# Designing a minibinder against a bacterial protein-tyrosine-phosphatase

The target is a protein-tyrosine-phosphatase from a Cytophagales bacterium, possibly a single domain of the full protein.

Target sequence: MKVLFVCLGNICRSPMAEGIFNKLVKERGLGQKYTSDSAGTAGYHIGELPDFRTRKICEVNATPLNHRGRKLLKEDINTFDLILAMDLMNYKDILEQLLVSDSEKSKVRIMRSYEPDGYGKEVPDPYYGDLEDFKLVYSMLENACTCMLDELELNSIE

The starting binder has 75 residues and approaches the target with two helices.

Starting sequence: SEEARRKLLHSMEFFRRFMEKAARILAKLERMAREGGDDPETLEKIEEILERLVRSYRKYRSSLEKALREYRRSQ

Predicted structure:
């Protein structure tokens, strides 16, 4: 199963989500079953390493990152089985930029919708914040990725 | 409040979808036991899947109970 994490710039939230998901997959011995990537709805940071604050928080939490920013591509709707939006604006941008059909809409989910208490919850953009905002985003994404992987594993048993 | 009501309804739907999925998984586990229940490797898989179901059930039940308490307080 191939998973794509999407935010605005692909340097703060979505590379962090990718790293956390890969860490969880490795810890559970599921590396042959799941792969992931991340992308941005905007091209502001193509080729850049993740934001240094993202890299610092991930390092502190033993979460390896191996990613450089890229723009979301129309072909991503075919390449990936599941596409995760960090917030509602990302969700709308994915639908628009990938020309997502009604039959494909089930591939696109809001990240925190996997949480049983996730109604209306988003992953806020920490870009203009400080290191504490990035720490909070890490905690949010860790919980959301845990809930997501739990659901994906139950779905595979059905 | 209206927001608390919407959160409760979401949690109820989430839990209902989980319970439907759990029922299908249990049916699959029953078939596994009928076809290979004496095989230690099959029994180990059944136990692992049951453990995952129970852990998910406890988490989702806890979330639903919290949503209900919040709704009651908002009345």
């Amino acid at each position: 199963m191939k998973v794509l994490f999407v935010c605005l710039g692909n340097i703060c939230r979505s590379p962090m989500a990718e790293g956390i998901f890969n860490k969880l997959v490795k810890e559970r011995g599921l590396g042959q079953k799941y792969t992931s990537d991340s992308a941005g709805t905007a091209g502001y940071h193509i080729g850049e390493l993740p934001d240094f604050r993202t890299r610092k928080i991930c390092e502190v939490n033993a979460t390896p990152l191996n990613h450089r920013g890229r723009k979301l591509l129309k072909e991503d709707i075919n390449t990936f089985d599941l596409i995760l939006a960090m917030d509602l604006m990302n969700y709308k941008d994915i639908l628009e930029q990938l020309l997502v059909s009604d039959s494909e809409k089930s591939k696109v989910r809001i990240m925190r919708s996997y949480e049983p208490d996730g109604y209306g919850k988003e992953v806020p953009d920490p870009y203009y914040g400080d290191l504490e905002d990035f720490k909070l985003v890490y905690s949010m994404l860790e919980n959301a990725c845990t809930c997501m992987l739990d659901e994906l594993e139950l779905n595979s048993i059905e | 409040s209206e927001e608390a009501r919407r959160k409760l309804l979401h949690s109820m739907e989430f839990f209902r979808r989980f319970m439907e999925k759990a029922a299908r998984i249990l049916a699959k586990l029953e078939r596994m036991a009928r076809e290979g229940g004496d095989d230690p490797e099959t029994l180990e898989k059944i136990e692992e899947i049951l453990e995952r179901l129970v852990r998910s059930y406890r988490k989702y039940r806890s979330s639903l109970e919290k949503a209900l308490r919040e709704y009651r307080r908002s009345q």

The target site has two main parts. One runs from Ser113 and Tyr114 into a loop containing Pro116 and Tyr119. The other is a helical stretch from Asn143 to Ile157, followed by Glu158, where acidic and hydrophobic side chains sit together. Residues numbered above 100 always belong to the target, and lower numbers belong to the binder unless marked otherwise.

All structures and binding outcomes here come from computation, and none is measured. Each design adds one mutation to the current lead, the best design so far, and is compared with it.

## His10Trp

Q: Is the binder improved by His10Trp?

A: It appears so, with a large predicted gain. His10, in helix 1, touches only the target's Tyr119. Tryptophan keeps that contact and extends to Ser113, Pro116 and Gly118. Its broad ring system probably covers the loop more fully than histidine can. This design becomes the current lead.

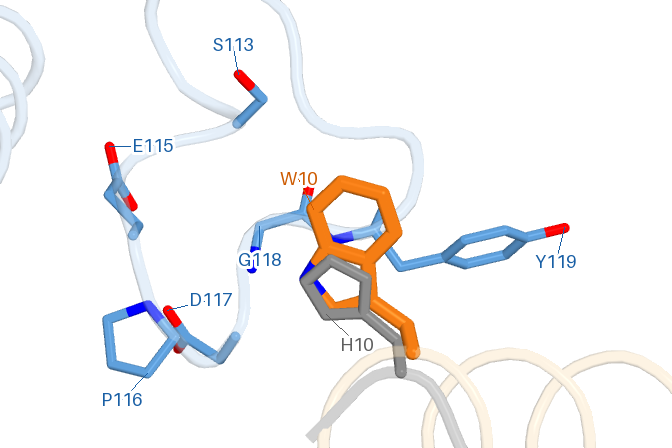
His10Trp is shown with the old side chain in gray, the new one in orange, and target residues including Ser113, Pro116, Gly118 and Tyr119 in blue. These views use one predicted model apiece and draw its polar contacts as dashes; some don't hold up in repeat predictions, and the text doesn't count them.

## Leu68Tyr

Q: What is the expected effect of Leu68Tyr on binding?

A: It is expected to have essentially no effect. Neither side chain makes a lasting contact with the target from this position in helix 2, so the added ring and hydroxyl seem to have no partner. The lead keeps Leu68.

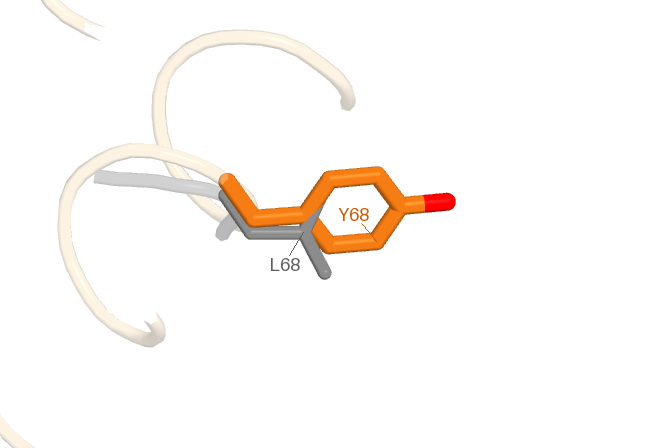
Leu68Tyr is shown with no target residue near enough to draw.

## Phe18Met

Q: Does Phe18Met leave binding intact?

A: No, it is predicted to impair binding. Phe18, in helix 1, rests against the target's Leu154, whereas methionine lies against Glu151. The binder's Arg17 gains a salt bridge to Glu151 but also comes near the like-charged Arg109. Losing a well-matched hydrophobic pairing is the likely cost, and Phe18 stays.

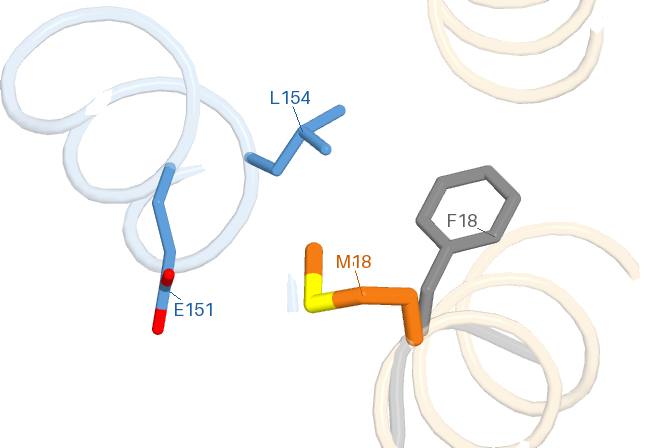
Phe18Met is shown beside the target's Glu151 and Leu154.

## Ser63Trp

Q: What is the predicted binding consequence of Ser63Trp?

A: Decline. Ser63, in helix 2, sits against the target's Pro116. Tryptophan touches Asp117 as well, but so bulky a side chain may crowd the loop instead of complementing it. The mutation is dropped.

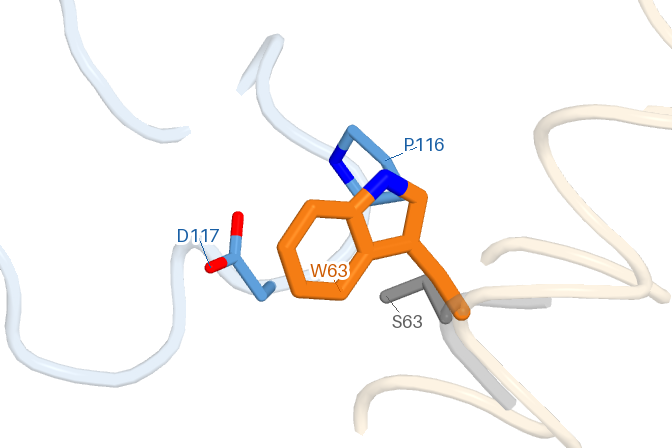
Ser63Trp is shown beside the target's Pro116 and Asp117.

## Lys21Phe

Q: Does Lys21Phe make this a weaker binder?

A: Yes, a far weaker one, according to the prediction. Lys21, in helix 1, forms a salt bridge with the target's Glu151, hydrogen-bonds to Asn155, and lies along Leu154 and Glu158. Phenylalanine can supply neither the charge nor the hydrogen bond, which may explain the loss. The mutant complex cannot be modelled reliably, so its contacts are unknown. Lys21 stays.

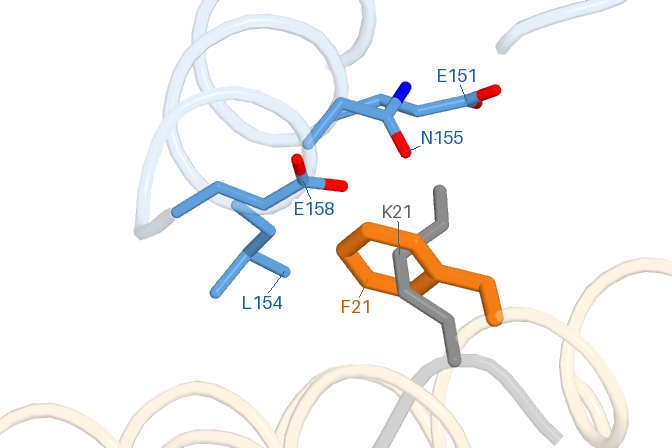
Lys21Phe is shown with the target's Glu151, Leu154, Asn155 and Glu158.

## Ser56Val

Q: Is the binder improved by Ser56Val?

A: It appears so; predicted binding strengthens. Ser56, in helix 2, only grazes the target's Leu154, while valine settles against both Leu154 and Asp150. Its branched, nonpolar side chain plausibly fills space that serine leaves open. The current lead now carries Trp10 and Val56.

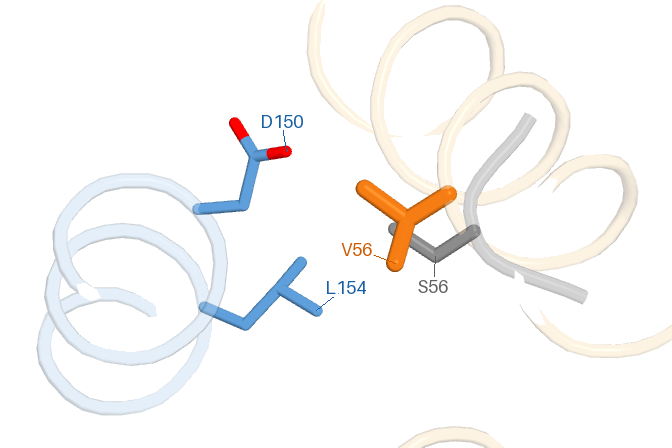
Ser56Val is shown beside the target's Asp150 and Leu154.

## Lys21His

Q: What is the expected effect of Lys21His on binding?

A: It is expected to diminish binding greatly. Histidine keeps the hydrogen bond to the target's Asn155 but loses lysine's contacts with Leu154 and Glu158. Elsewhere, Trp10 gains a hydrogen bond to the Glu115 backbone. Taken with Lys21Phe, this suggests that the acidic surroundings suit a long, flexible, positive side chain better than a ring. Lys21 is retained.

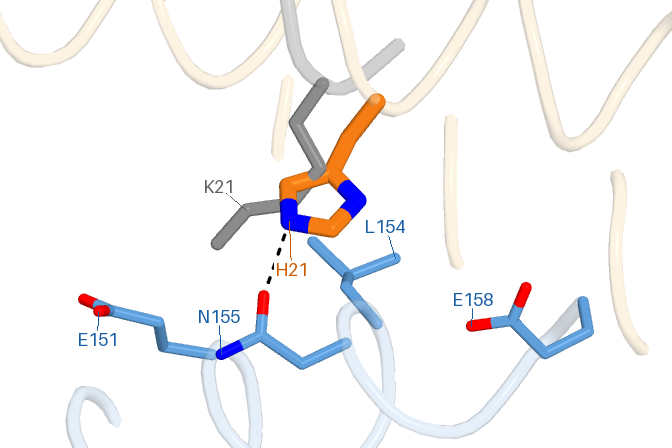
Lys21His is shown with the target's Glu151, Leu154, Asn155 and Glu158.

## Ser63Ala

Q: Does Ser63Ala leave binding intact?

A: Yes, predicted binding is essentially untouched. Alanine meets the target's Pro116 as serine does, and Trp10 gains a hydrogen bond to the Glu115 backbone. Set beside the tryptophan result, this suggests that small size matters more at position 63 than a hydroxyl. The lead keeps Ser63.

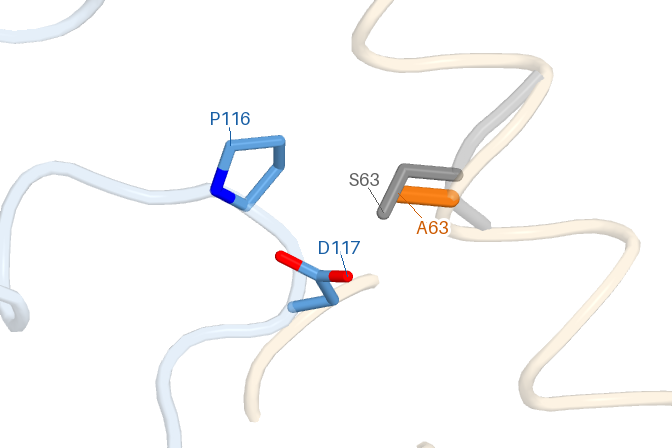
Ser63Ala is shown beside the target's Pro116 and Asp117.

## Arg6Gly

Q: What is the predicted binding consequence of Arg6Gly?

A: Negligible. Arg6, early in helix 1, leans on the target's Tyr119, which glycine hardly reaches. Trp10 meanwhile gains a hydrogen bond to the Pro116 backbone. The arginine contact seems to contribute little, but removing it brings no advantage, so Arg6 remains.

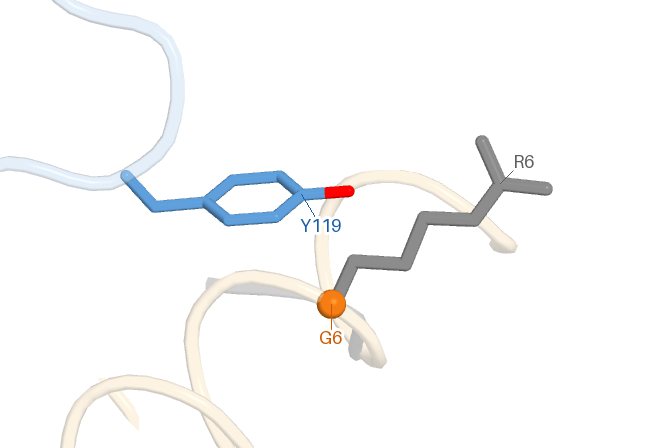
Arg6Gly is shown beside the target's Tyr119.

## Lys28Leu

Q: Does Lys28Leu make this a weaker binder?

A: Yes, it is predicted to be weaker. The binder's Lys28, in helix 1, donates a hydrogen bond to the backbone of the target's Ile157. Leucine offers only nonpolar contact with that residue, apparently a poor exchange, even though hydrogen bonds appear from Arg6 to Tyr119 and from Trp10 to the Glu115 backbone. Lys28 stays.

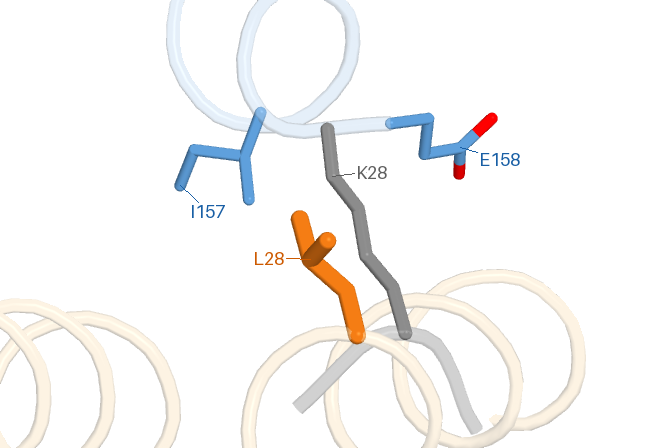
Lys28Leu is shown beside the target's Ile157 and Glu158.

## Arg52Leu

Q: Is the binder improved by Arg52Leu?

A: It appears so; the model favors the leucine. Arg52, in helix 2, forms a salt bridge with the target's Glu153 and touches Ile157. Leucine instead lies against Asp150 and Leu154, one turn from Val56. Elsewhere, Trp10 gains a hydrogen bond to the Glu115 backbone, Lys59 loses its salt bridge to Asp150, and Arg55 comes near the target's like-charged Arg28.

Exposed salt bridges often contribute little because water competes for both partners, so better hydrophobic cover of Leu154 could outweigh these losses. The current lead now carries Trp10, Leu52 and Val56.

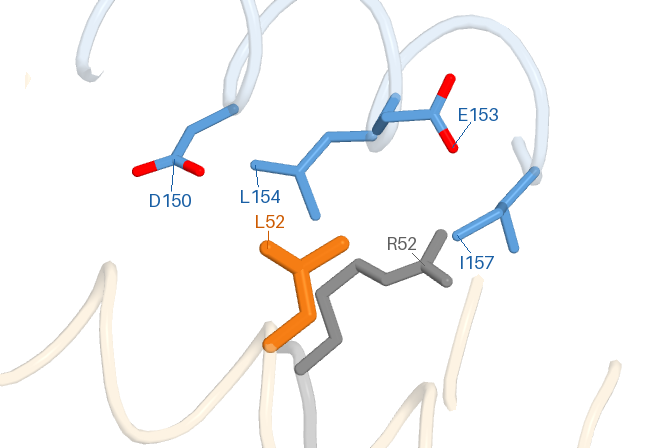
Arg52Leu is shown with the target's Asp150, Glu153, Leu154 and Ile157.

## Phe14Leu

Q: What is the expected effect of Phe14Leu on binding?

A: It is expected to diminish binding sharply. Phe14, in helix 1, spans the target's Tyr114, Glu115 and Pro116, but leucine reaches only Pro116. Trp10 and Ser11 also lose their hydrogen bonds to the loop backbone, while Leu53 gains contact with Leu154 and Lys59 regains its salt bridge to Asp150. The flat ring probably helps seat its neighbors against the loop. Phe14 is kept.

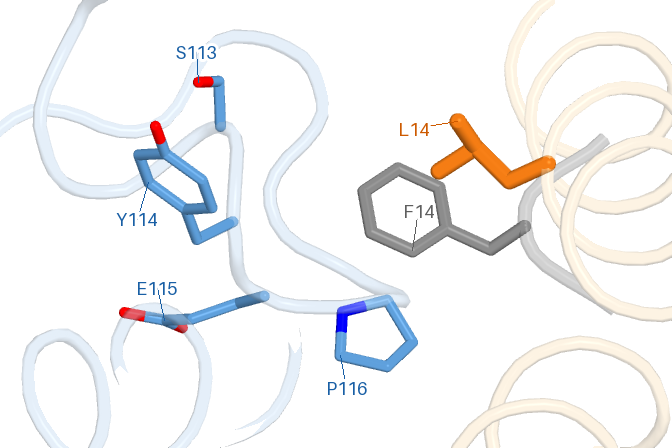
Phe14Leu is shown with the target's Ser113, Tyr114, Glu115 and Pro116.

## Arg55Lys

Q: Does Arg55Lys leave binding intact?

A: Yes, predicted binding is much the same. At this helix 2 position, both residues form a salt bridge with the target's Asp150 and sit near the target's Arg28. Keeping the positive charge presumably preserves attraction and repulsion alike. The lead retains Arg55.

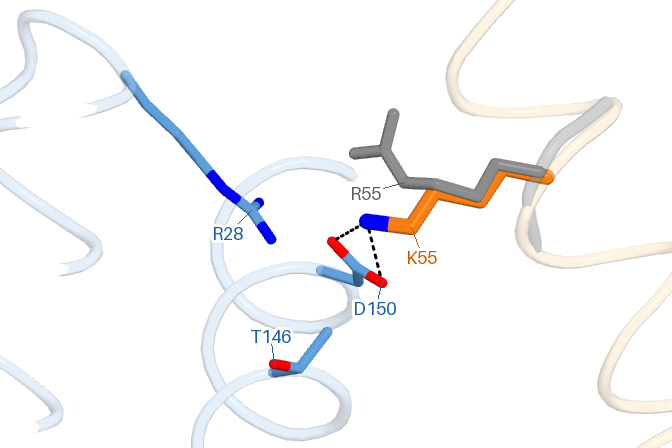
Arg55Lys is shown with the target's Arg28, Thr146 and Asp150.

## Leu53Met

Q: What is the predicted binding consequence of Leu53Met?

A: Negligible. Leu53, in helix 2, just brushes the target's Leu154, and methionine gets no better purchase. Exchanging similar nonpolar side chains at so marginal a contact seems to matter little. Leu53 remains.

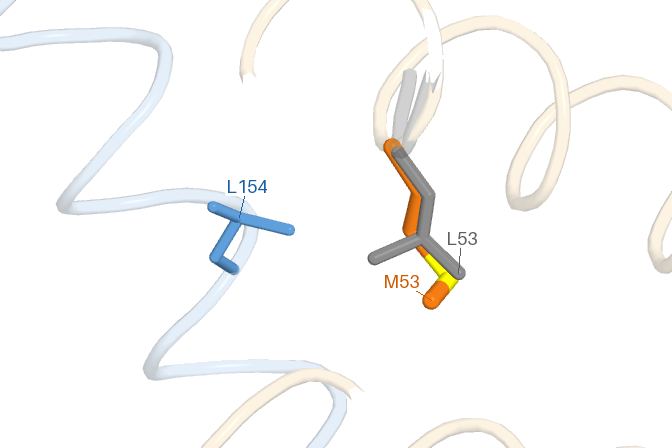
Leu53Met is shown beside the target's Leu154.

## Lys7Ala

Q: Does Lys7Ala make this a weaker binder?

A: Not weaker, just about equivalent in the prediction. Lys7, in helix 1, touches the target's Tyr119, and alanine still does. That contact evidently needs neither lysine's length nor its charge. The lead keeps Lys7.

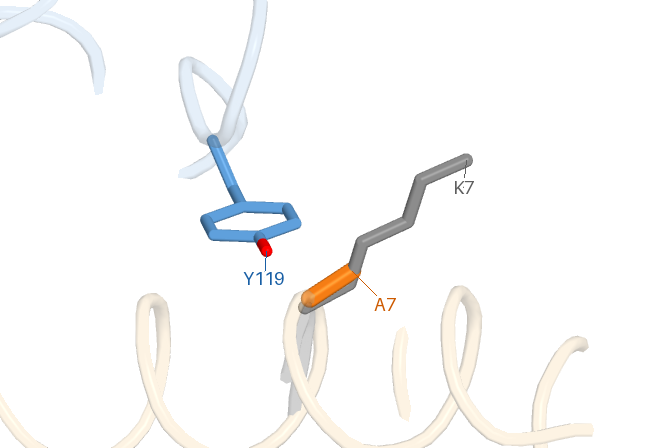
Lys7Ala is shown beside the target's Tyr119.

## Ser11Ile

Q: Is the binder improved by Ser11Ile?

A: It appears not; predicted binding worsens. Ser11, in helix 1, hydrogen-bonds to the backbone of the target's Pro116, and isoleucine replaces that bond with nonpolar contact. New hydrogen bonds from Trp10 to the Pro116 backbone and from Lys59 to Asn143 do not make up the difference. The lost hydroxyl, the added bulk or both may be responsible. Ser11 stays.

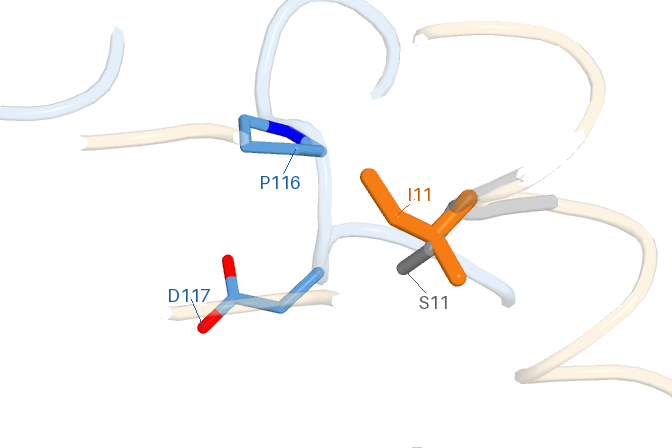
Ser11Ile is shown beside the target's Pro116 and Asp117.

## Ser63Ala with Leu52 present

Q: What is the expected effect of Ser63Ala on binding in the current lead?

A: It is expected to have essentially no effect. In this lead, Ser63 hydrogen-bonds to the backbone of the target's Pro116 and Asp117. Alanine gives up those bonds but stays against Pro116, again suggesting that a compact fit matters more than the hydroxyl. Ser63 is retained.

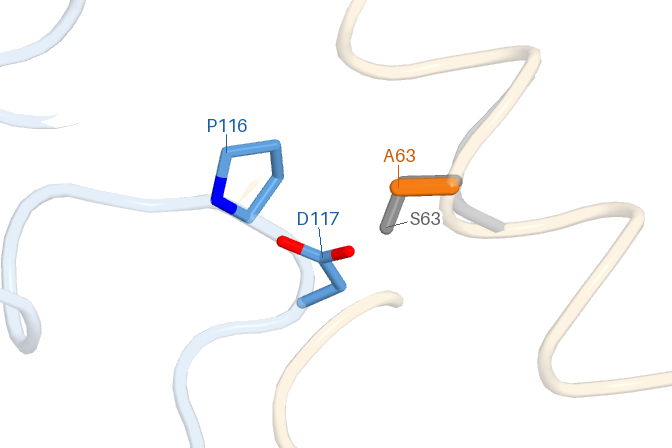
Ser63Ala is shown with the target's Pro116 and Asp117.

## Phe14Met

Q: Does Phe14Met leave binding intact?

A: No, it is predicted to impair binding severely. Methionine holds none of phenylalanine's contacts with the target's Tyr114, Glu115 and Pro116. Trp10 loses touch with Ser113, and both Trp10 and Ser11 lose their hydrogen bonds to the loop backbone. As with leucine, contacts appear from Leu53 to Leu154 and from Lys59 to Asp150 without rescuing the design. Hydrophobicity alone seems unable to replace the aromatic ring, and Phe14 stays.

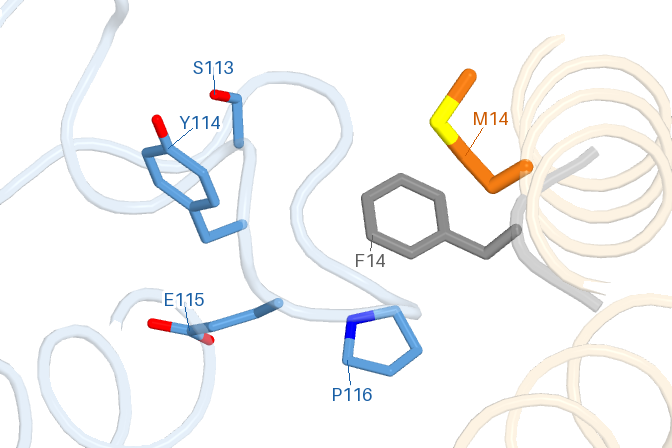
Phe14Met is shown with the target's Ser113, Tyr114, Glu115 and Pro116.

## The final design

The best design combines His10Trp, Ser56Val and Arg52Leu. It is predicted to bind far better than the starting binder, and its interface is modelled with confidence.

Final sequence: SEEARRKLLWSMEFFRRFMEKAARILAKLERMAREGGDDPETLEKIEEILELLVRVYRKYRSSLEKALREYRRSQ

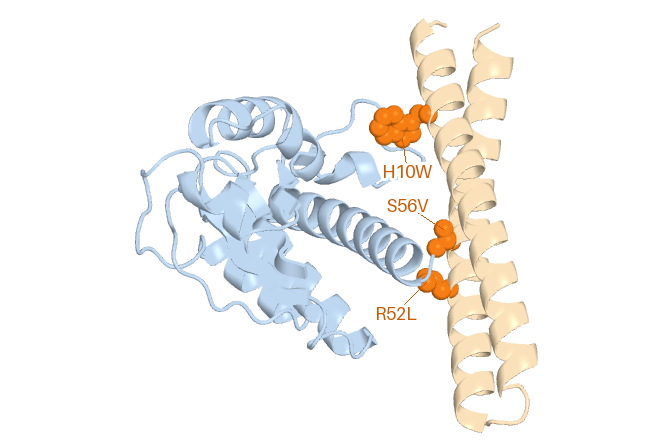
The whole final complex is shown with the target in pale blue, the binder in pale orange, and the side chains that differ from the start as orange spheres.

## What this target wants from a binder

At the target's Ser113 to Tyr119 segment, the predictions favor broad aromatic side chains: tryptophan at binder position 10 and phenylalanine at 14. Next to Pro116 they favor small residues, with serine at 11 and either serine or alanine at 63.

Around the target's Leu154, they favor hydrophobic cover from Phe18, Leu52 and Val56, even at the price of a salt bridge. Toward the end of that helix, they favor long, positive hydrogen-bond donors, with Lys21 reaching Asn155 and Glu158, and Lys28 reaching the Ile157 backbone. Binder positions 6, 7, 53, 55 and 68 tolerate the substitutions tried, without predicted benefit.

The predictions argue against replacing the rings at 14 and 18 with nonaromatic chains, placing a ring at 21, trading Lys28 for a purely nonpolar contact, or adding bulk at 11 and 63.